# Side-chain replacements in a minibinder against an Mrr domain protein

The target is a restriction endonuclease type IV Mrr domain-containing protein from Campylobacterota.

Target sequence: MKEIVDFVQEKKLVFKSFRPIEIKSLGSRKKIDIYLAVDLKKYYACIIHIKKKSKILTKEALELMVLHEKLELLNDSKIKKKYIYIQAPLCSKAKALMQENKWMVWHQPILSN

Starting binder: NKVFSAEEKAERAPLIAELRGLISIAFSLTKELEPYFETDDNIRDTVTFYKALVSSWLEKMDSSGPEVLRDMISMAKDIIGVFKDFIKETQ

A model of the two together, with the target as the first chain:
């Protein structure tokens, strides 16, 4: 909760609706937080927060982007806005891949511990 | 603890006063909305999130420069609007 509020404040995002989604409802066991939101212009937003010690490679970036697609199916609607807050080592090719797919990427590596 | 210039201190003072007032309004509105948390998941989840965000500003105000304070003020006004819209829904 504390770290996701920092992200939202840094990006100056205000939502009419901000709801956590149980990752298991998307058929995933990943240790991440995913949110469905509605912005002030009534666009849906998908927000992913991942915090871990292992490096995010292109395979994992693809898996994370699939979660957005699964959320669209669950919500039965297009989710135009895509945000990801990454507190993990991040491969530059993985970052570029997500940005090419119109994800807004905020990368803030965590300090040891 | 961040050190501010005399100019920054003068600029920050009215911004901090305004932000404190907005935070007080936001907390008052969360109290009005809490009775609906049991029956409206959207109100519960959204208000719970913004209560955490606004609470974090109480910890950050004394170390935030004027530009960050203005961002917080702008967001606070929008958040209060969201809360007032929720209250309209319950009437």
């Amino acid at each position: 909760m504390k770290e996701i509020v920092d992200f939202v404040q840094e990006k100056k995002l205000v939502f009419k609706s901000f709801r956590p989604i149980e990752i298991k409802s998307l058929g995933s066991r990943k240790k991440i937080d995913i949110y469905l939101a509605v912005d002030l212009k009534k666009y849906y937003a998908c927000i992913i927060h991942i915090k871990k010690k292992s490096k995010i490679l292109t395979k994992e970036a693809l898996e994370l982007m699939v979660l957005h697609e699964k959320l669209e199916l669950l919500n039965d609607s297009k989710i135009k806005k895509k945000y990801i807050y990454i507190q993990a080592p991040l491969c530059s090719k993985a970052k570029a891949l997500m940005q090419e797919n119109k994800w807004m990427v905020w990368h803030q590596p965590i300090l040891s511990n | 603890n961040k050190v501010f210039s005399a100019e920054e201190k003068a600029e920050r003072a009215p911004l901090i006063a305004e932000l404190r007032g907005l935070i007080s309004i936001a907390f008052s509105l969360t109290k009005e909305l809490e009775p609906y948390f049991e029956t409206d998941d959207n109100i519960r989840d959204t208000v719970t999130f913004y209560k955490a965000l606004v609470s974090s500003w109480l910890e950050k105000m004394d170390s935030s420069g004027p530009e960050v304070l203005r961002d917080m003020i702008s967001m606070a006004k929008d958040i209060i609007g969201v809360f007032k819209d929720f209250i309209k829904e319950t009437q």

All structures and outcomes here are computed predictions, not laboratory measurements.

## Y50R, L53E and D71N

Are Y50R, L53E and D71N together tolerated without loss of predicted affinity?

Result: No, predicted affinity falls sharply. In the starting binder, Y50 touches target V14 and hydrogen-bonds to the F15 backbone, L53 rests on target V5 and Q9, and D71 pairs with target K12. The variant cannot be placed reliably. New charges beside nonpolar surface may be responsible, but no replacement is isolated. The start remains the working design.

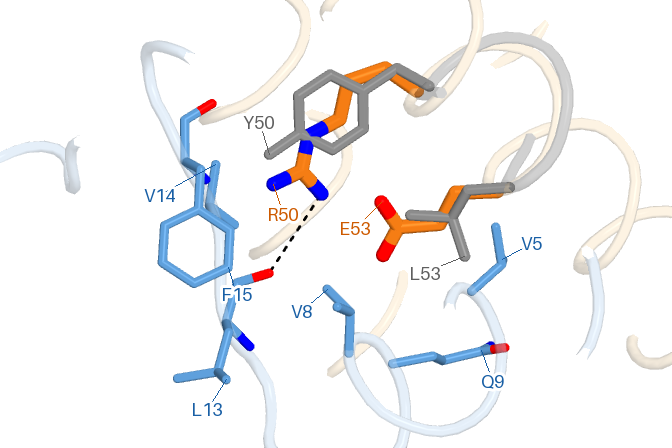
Y50R and L53E near target V5, Q9, V14 and F15, with old side chains gray, new ones orange and target residues blue. Throughout, dashed lines are the polar contacts of just the one model drawn; some don't hold up in repeat predictions, and the text doesn't count them.

## D41V

Would D41V hurt how this binder sticks to the target?

Result: No, no real effect is predicted. Valine gives up a salt bridge from binder helix 2 to target R19, and binder N42 also loses touch with that arginine. Both contacts appear dispensable. The working design keeps D41.

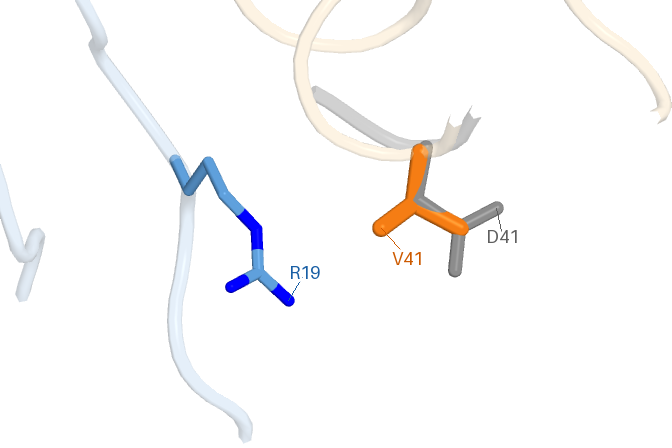
D41V beside target R19.

## T46S

Would you expect T46S to destabilise the complex?

Result: Yes, strong destabilisation is predicted. Serine keeps the hydrogen bond to the target's F18 backbone but loses threonine's packing against target S17. Binder N42 also leaves target R19, but that was harmless with D41V, so the missing methyl group is the likelier cause. T46 stays.

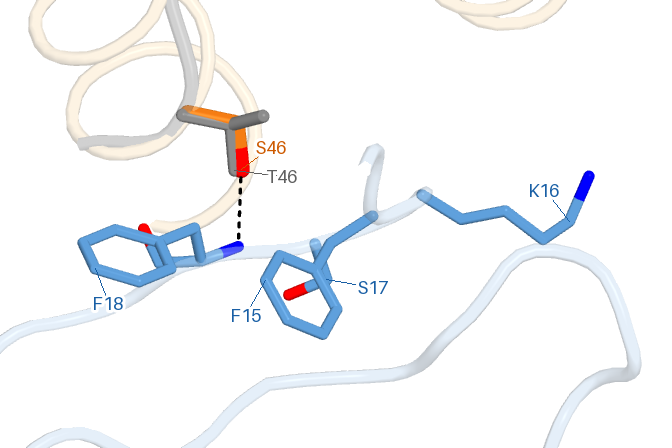
T46S beside target S17 and F18.

## V82W

Is the V82W variant predicted to be the better binder here?

Result: No, it is predicted to be far worse. V82, on binder helix 3, lies against target K16. With tryptophan, no dependable binding arrangement emerges, suggesting too little room for its rings. The replacement is dropped.

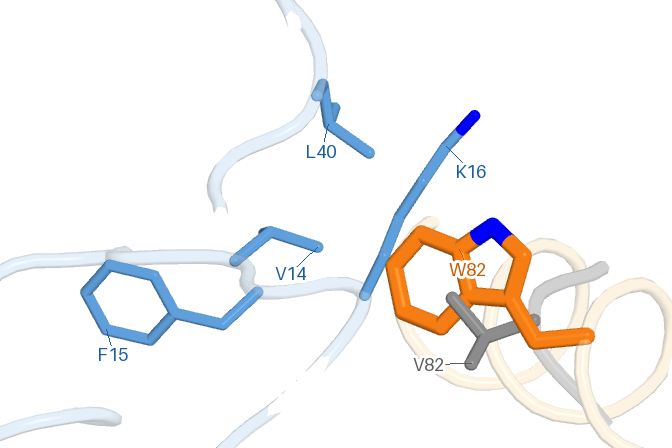
V82W near target V14, K16 and L40.

## V82T

Is V82T tolerated without loss of predicted affinity?

Result: No, computed affinity drops. Threonine still touches target K16, so the contacts do not explain the loss. Exchanging a methyl for a hydroxyl may put a polar group where it sheds water without finding a partner. V82 stays.

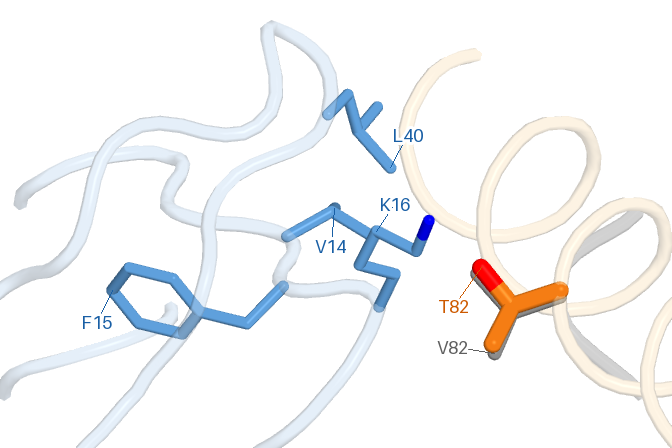
V82T near target V14, K16 and L40.

## M75R

Would M75R hurt how this binder sticks to the target?

Result: Yes, it is predicted to hurt badly. M75 reaches from helix 3 to target V8, Q9, K12 and V14, whereas the variant has no convincing docked structure. Arginine's positive charge probably suits neither the valines nor the lysine. M75 is retained.

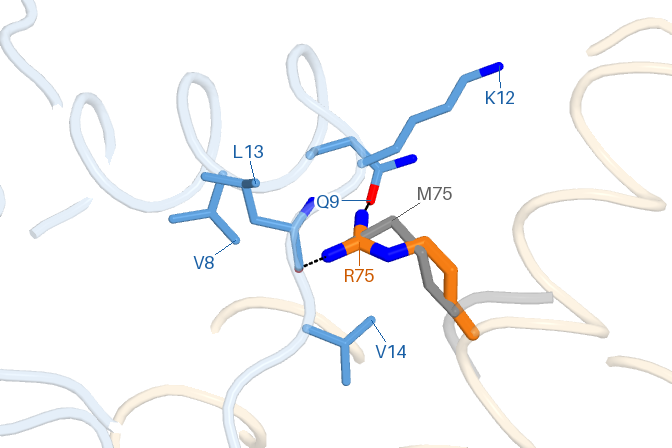
M75R among target V8, Q9, K12 and V14.

## W57H

Would you expect W57H to destabilise the complex?

Result: No, modelled stability stays about the same. Histidine leans on target Q9 from helix 2 as tryptophan does, so the larger ring seems unnecessary. The working design is unchanged.

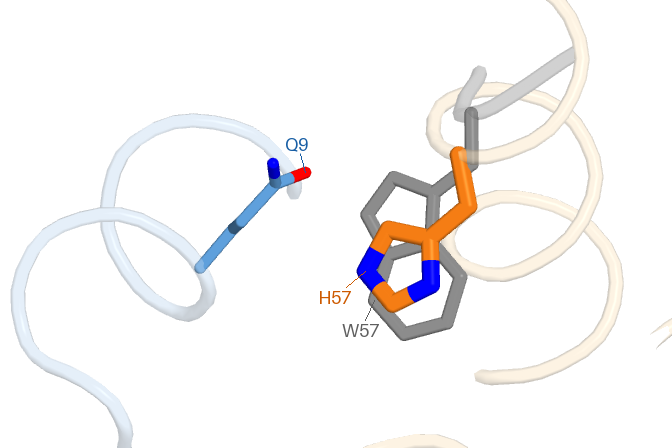
W57H beside target Q9.

## F49W

Is the F49W variant predicted to be the better binder here?

Result: No, it is predicted to be much worse. F49, on helix 2, sits among target I4, V5, V8 and F18, where a helix meets a strand. The variant finds no reliable fit, perhaps because tryptophan overfills this hydrophobic site. F49 stays.

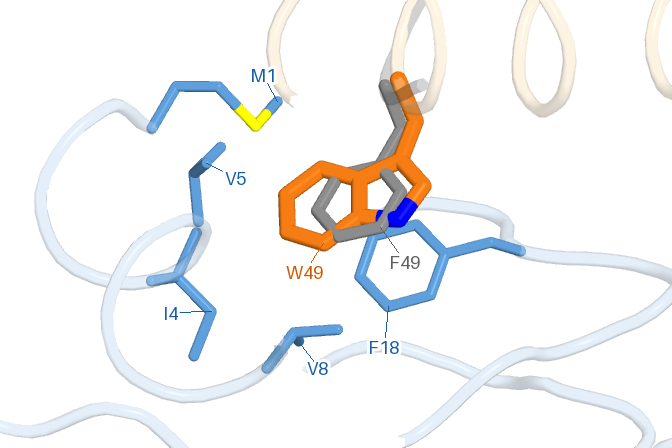
F49W among target I4, V5, V8 and F18.

## D45Y, W57M and V82I

Are D45Y, W57M and V82I together tolerated without loss of predicted affinity?

Result: No, predicted affinity declines. Y45 preserves packing with target R19 and P20 but loses the R19 salt bridge, and M57 only grazes target Q9. I82 reaches target L40 as well as K16, while binder D78 and N42 lose contact with target L40 and R19, respectively. The cost cannot be assigned to one replacement, and none is kept.

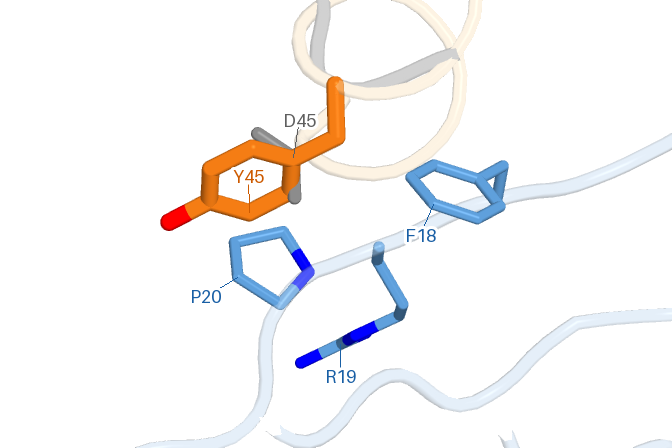
D45Y beside target F18, R19 and P20.

## W57F

Would W57F hurt how this binder sticks to the target?

Result: No, little effect is expected. Phenylalanine maintains the contact with target Q9, again suggesting that a smaller ring suffices. The working design does not change.

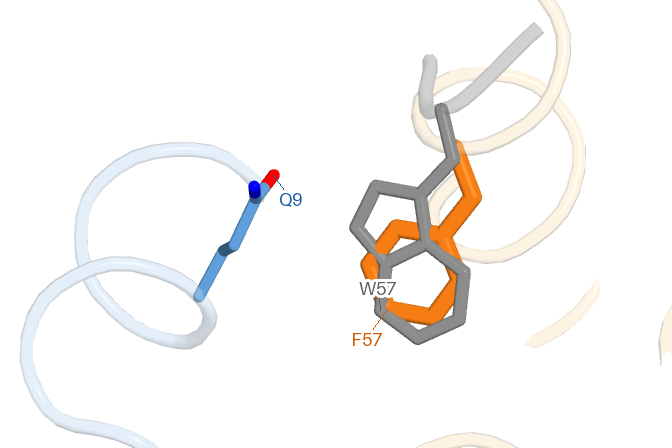
W57F beside target Q9.

## R12M, Y50D and K51D

Would you expect R12M, Y50D and K51D together to destabilise the complex?

Result: Yes, severe destabilisation is predicted. Of these binder residues, only Y50 contacts the target steadily, at V14 and F15, and the variant's placement is uncertain. Aspartate may be poorly suited to that strand, or adjacent aspartates may weaken helix 2, but the effects are not separated. All are discarded.

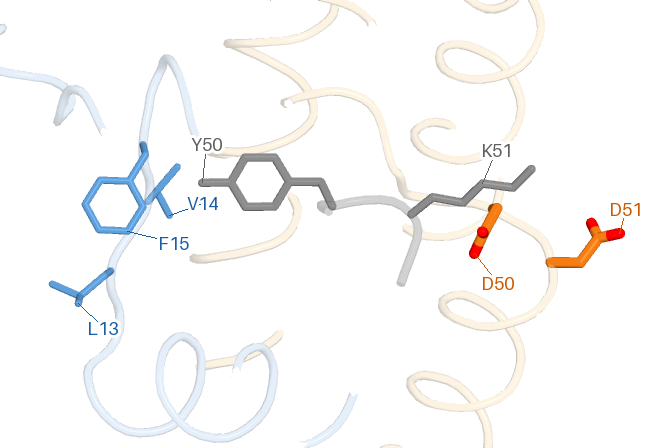
Y50D and K51D near target L13, V14 and F15, with the variant laid onto the earlier design's pose.

## S56N

Is the S56N variant predicted to be the better binder here?

Result: Yes, it is predicted to be better. Serine on helix 2 scarcely reaches target V5, while asparagine rests against it and hydrogen-bonds to target D6. The longer polar side chain seems to close a gap to the target helix. S56N enters the working design.

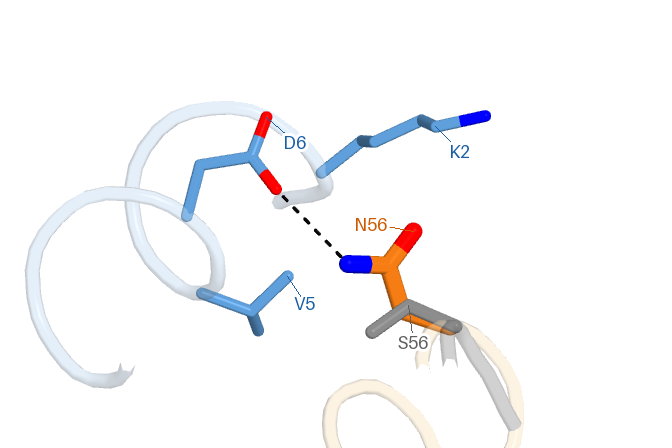
S56N near target K2, V5 and D6.

## Y50N

Is Y50N tolerated without loss of predicted affinity?

Result: Yes, and predicted affinity even improves. Both side chains hydrogen-bond to the target's F15 backbone. Binder F49 gains contact with target M1, and binder I79 with target V14. Meanwhile, binder D45 loses its salt bridge to target R19, and binder M75 leaves target V8. A compact, neutral side chain may let the helices settle more favorably while preserving the bond. Y50N is carried forward.

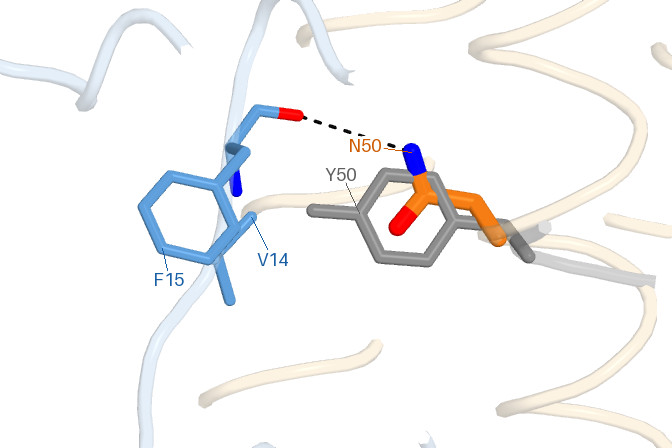
Y50N beside target V14 and F15.

## E11Q, W57F and E89Q

Would E11Q, W57F and E89Q together hurt how this binder sticks to the target?

Result: No, they are actually predicted to help. F57 still touches target Q9 but lacks the hydrogen bond that W57 makes in the working design, and binder N56 now bonds to Q9 instead. Binder positions 11 and 89 have no steady target contact before or after. W57F alone was neutral before N56 and N50 were present, so either its new context or the reduced negative charge could matter. All three are kept.

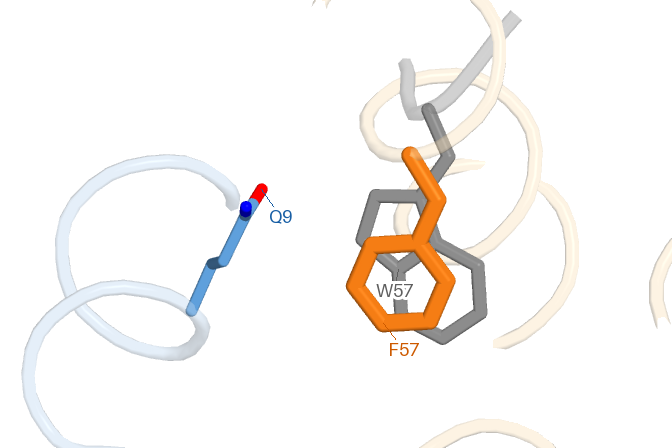
W57F next to target Q9.

## F49P, A52M and L53Y

Would you expect F49P, A52M and L53Y together to destabilise the complex?

Result: Yes, the complex is predicted to be less stable. P49 retains contact with target F18 but loses M1, V5 and V8. Where A52 merely brushes target V5, M52 covers it and M1. Y53 trades target V5 for V8, L13 and V14, and adds hydrogen bonds with target Q9 and the L13 backbone.

Binder N56 shifts its packing from target V5 to Q9, and target K2 loses both a salt bridge with binder E59 and an unfavorable approach to binder K60. The lost phenyl ring and proline's tendency to disrupt helices may outweigh the gains, though neither is isolated. The variant is set aside.

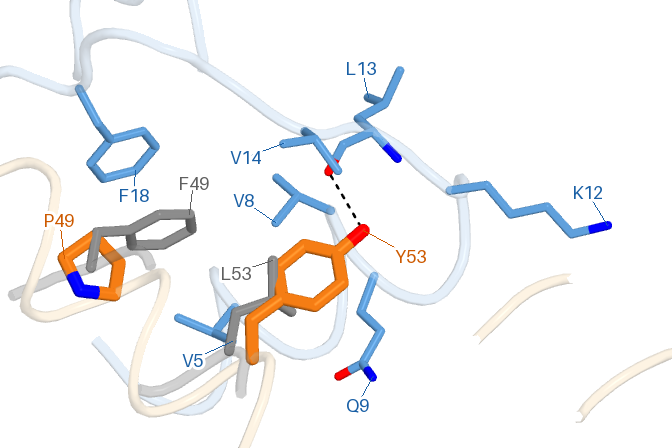
F49P and L53Y near target V5, V8, Q9, L13, V14 and F18.

## D71E

Is the D71E variant predicted to be the better binder here?

Result: No, it is predicted to be comparable. Either acid on helix 3 touches target K12 and forms a salt bridge with it, the flexible lysine presumably accommodating the extra length. D71 stays.

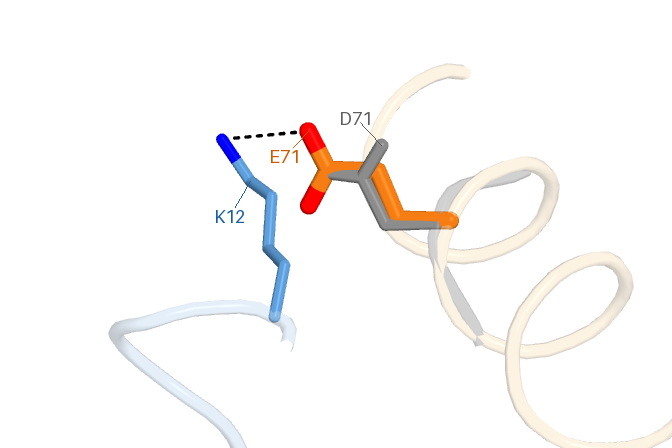
D71E beside target K12.

## What the target favors

The best design carries E11Q, Y50N, S56N, W57F and E89Q. It is predicted to bind far better than the start, with a confidently modelled interface.

Final sequence: NKVFSAEEKAQRAPLIAELRGLISIAFSLTKELEPYFETDDNIRDTVTFNKALVSNFLEKMDSSGPEVLRDMISMAKDIIGVFKDFIKQTQ

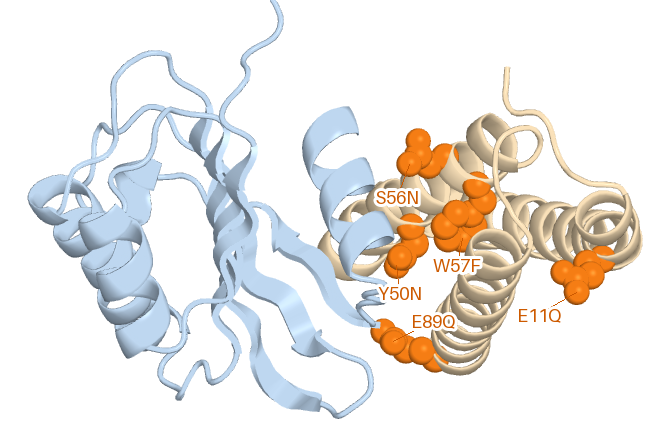
The final complex, with the target pale blue, the binder pale orange and side chains that differ from the start as orange spheres.

The predictions favor a closely fitted nonpolar core on binder helices 2 and 3: F49 against target V5, V8 and F18, L53 against target V5, M75 against target V14, and V82 against target K16. Around it, they favor neutral hydrogen-bonding side chains, with T46 and N50 meeting the target's strand backbone and N56 reaching its helix.

Binder position 57 accepts different aromatic rings, position 71 accepts either acid, and the salt bridges to target R19 seem optional. The predictions argue against tryptophan at 49 or 82, threonine at 82, serine at 46 and arginine at 75. Charges at 50 or 53 and proline at 49 also look unfavorable, although that evidence comes only from combined replacements.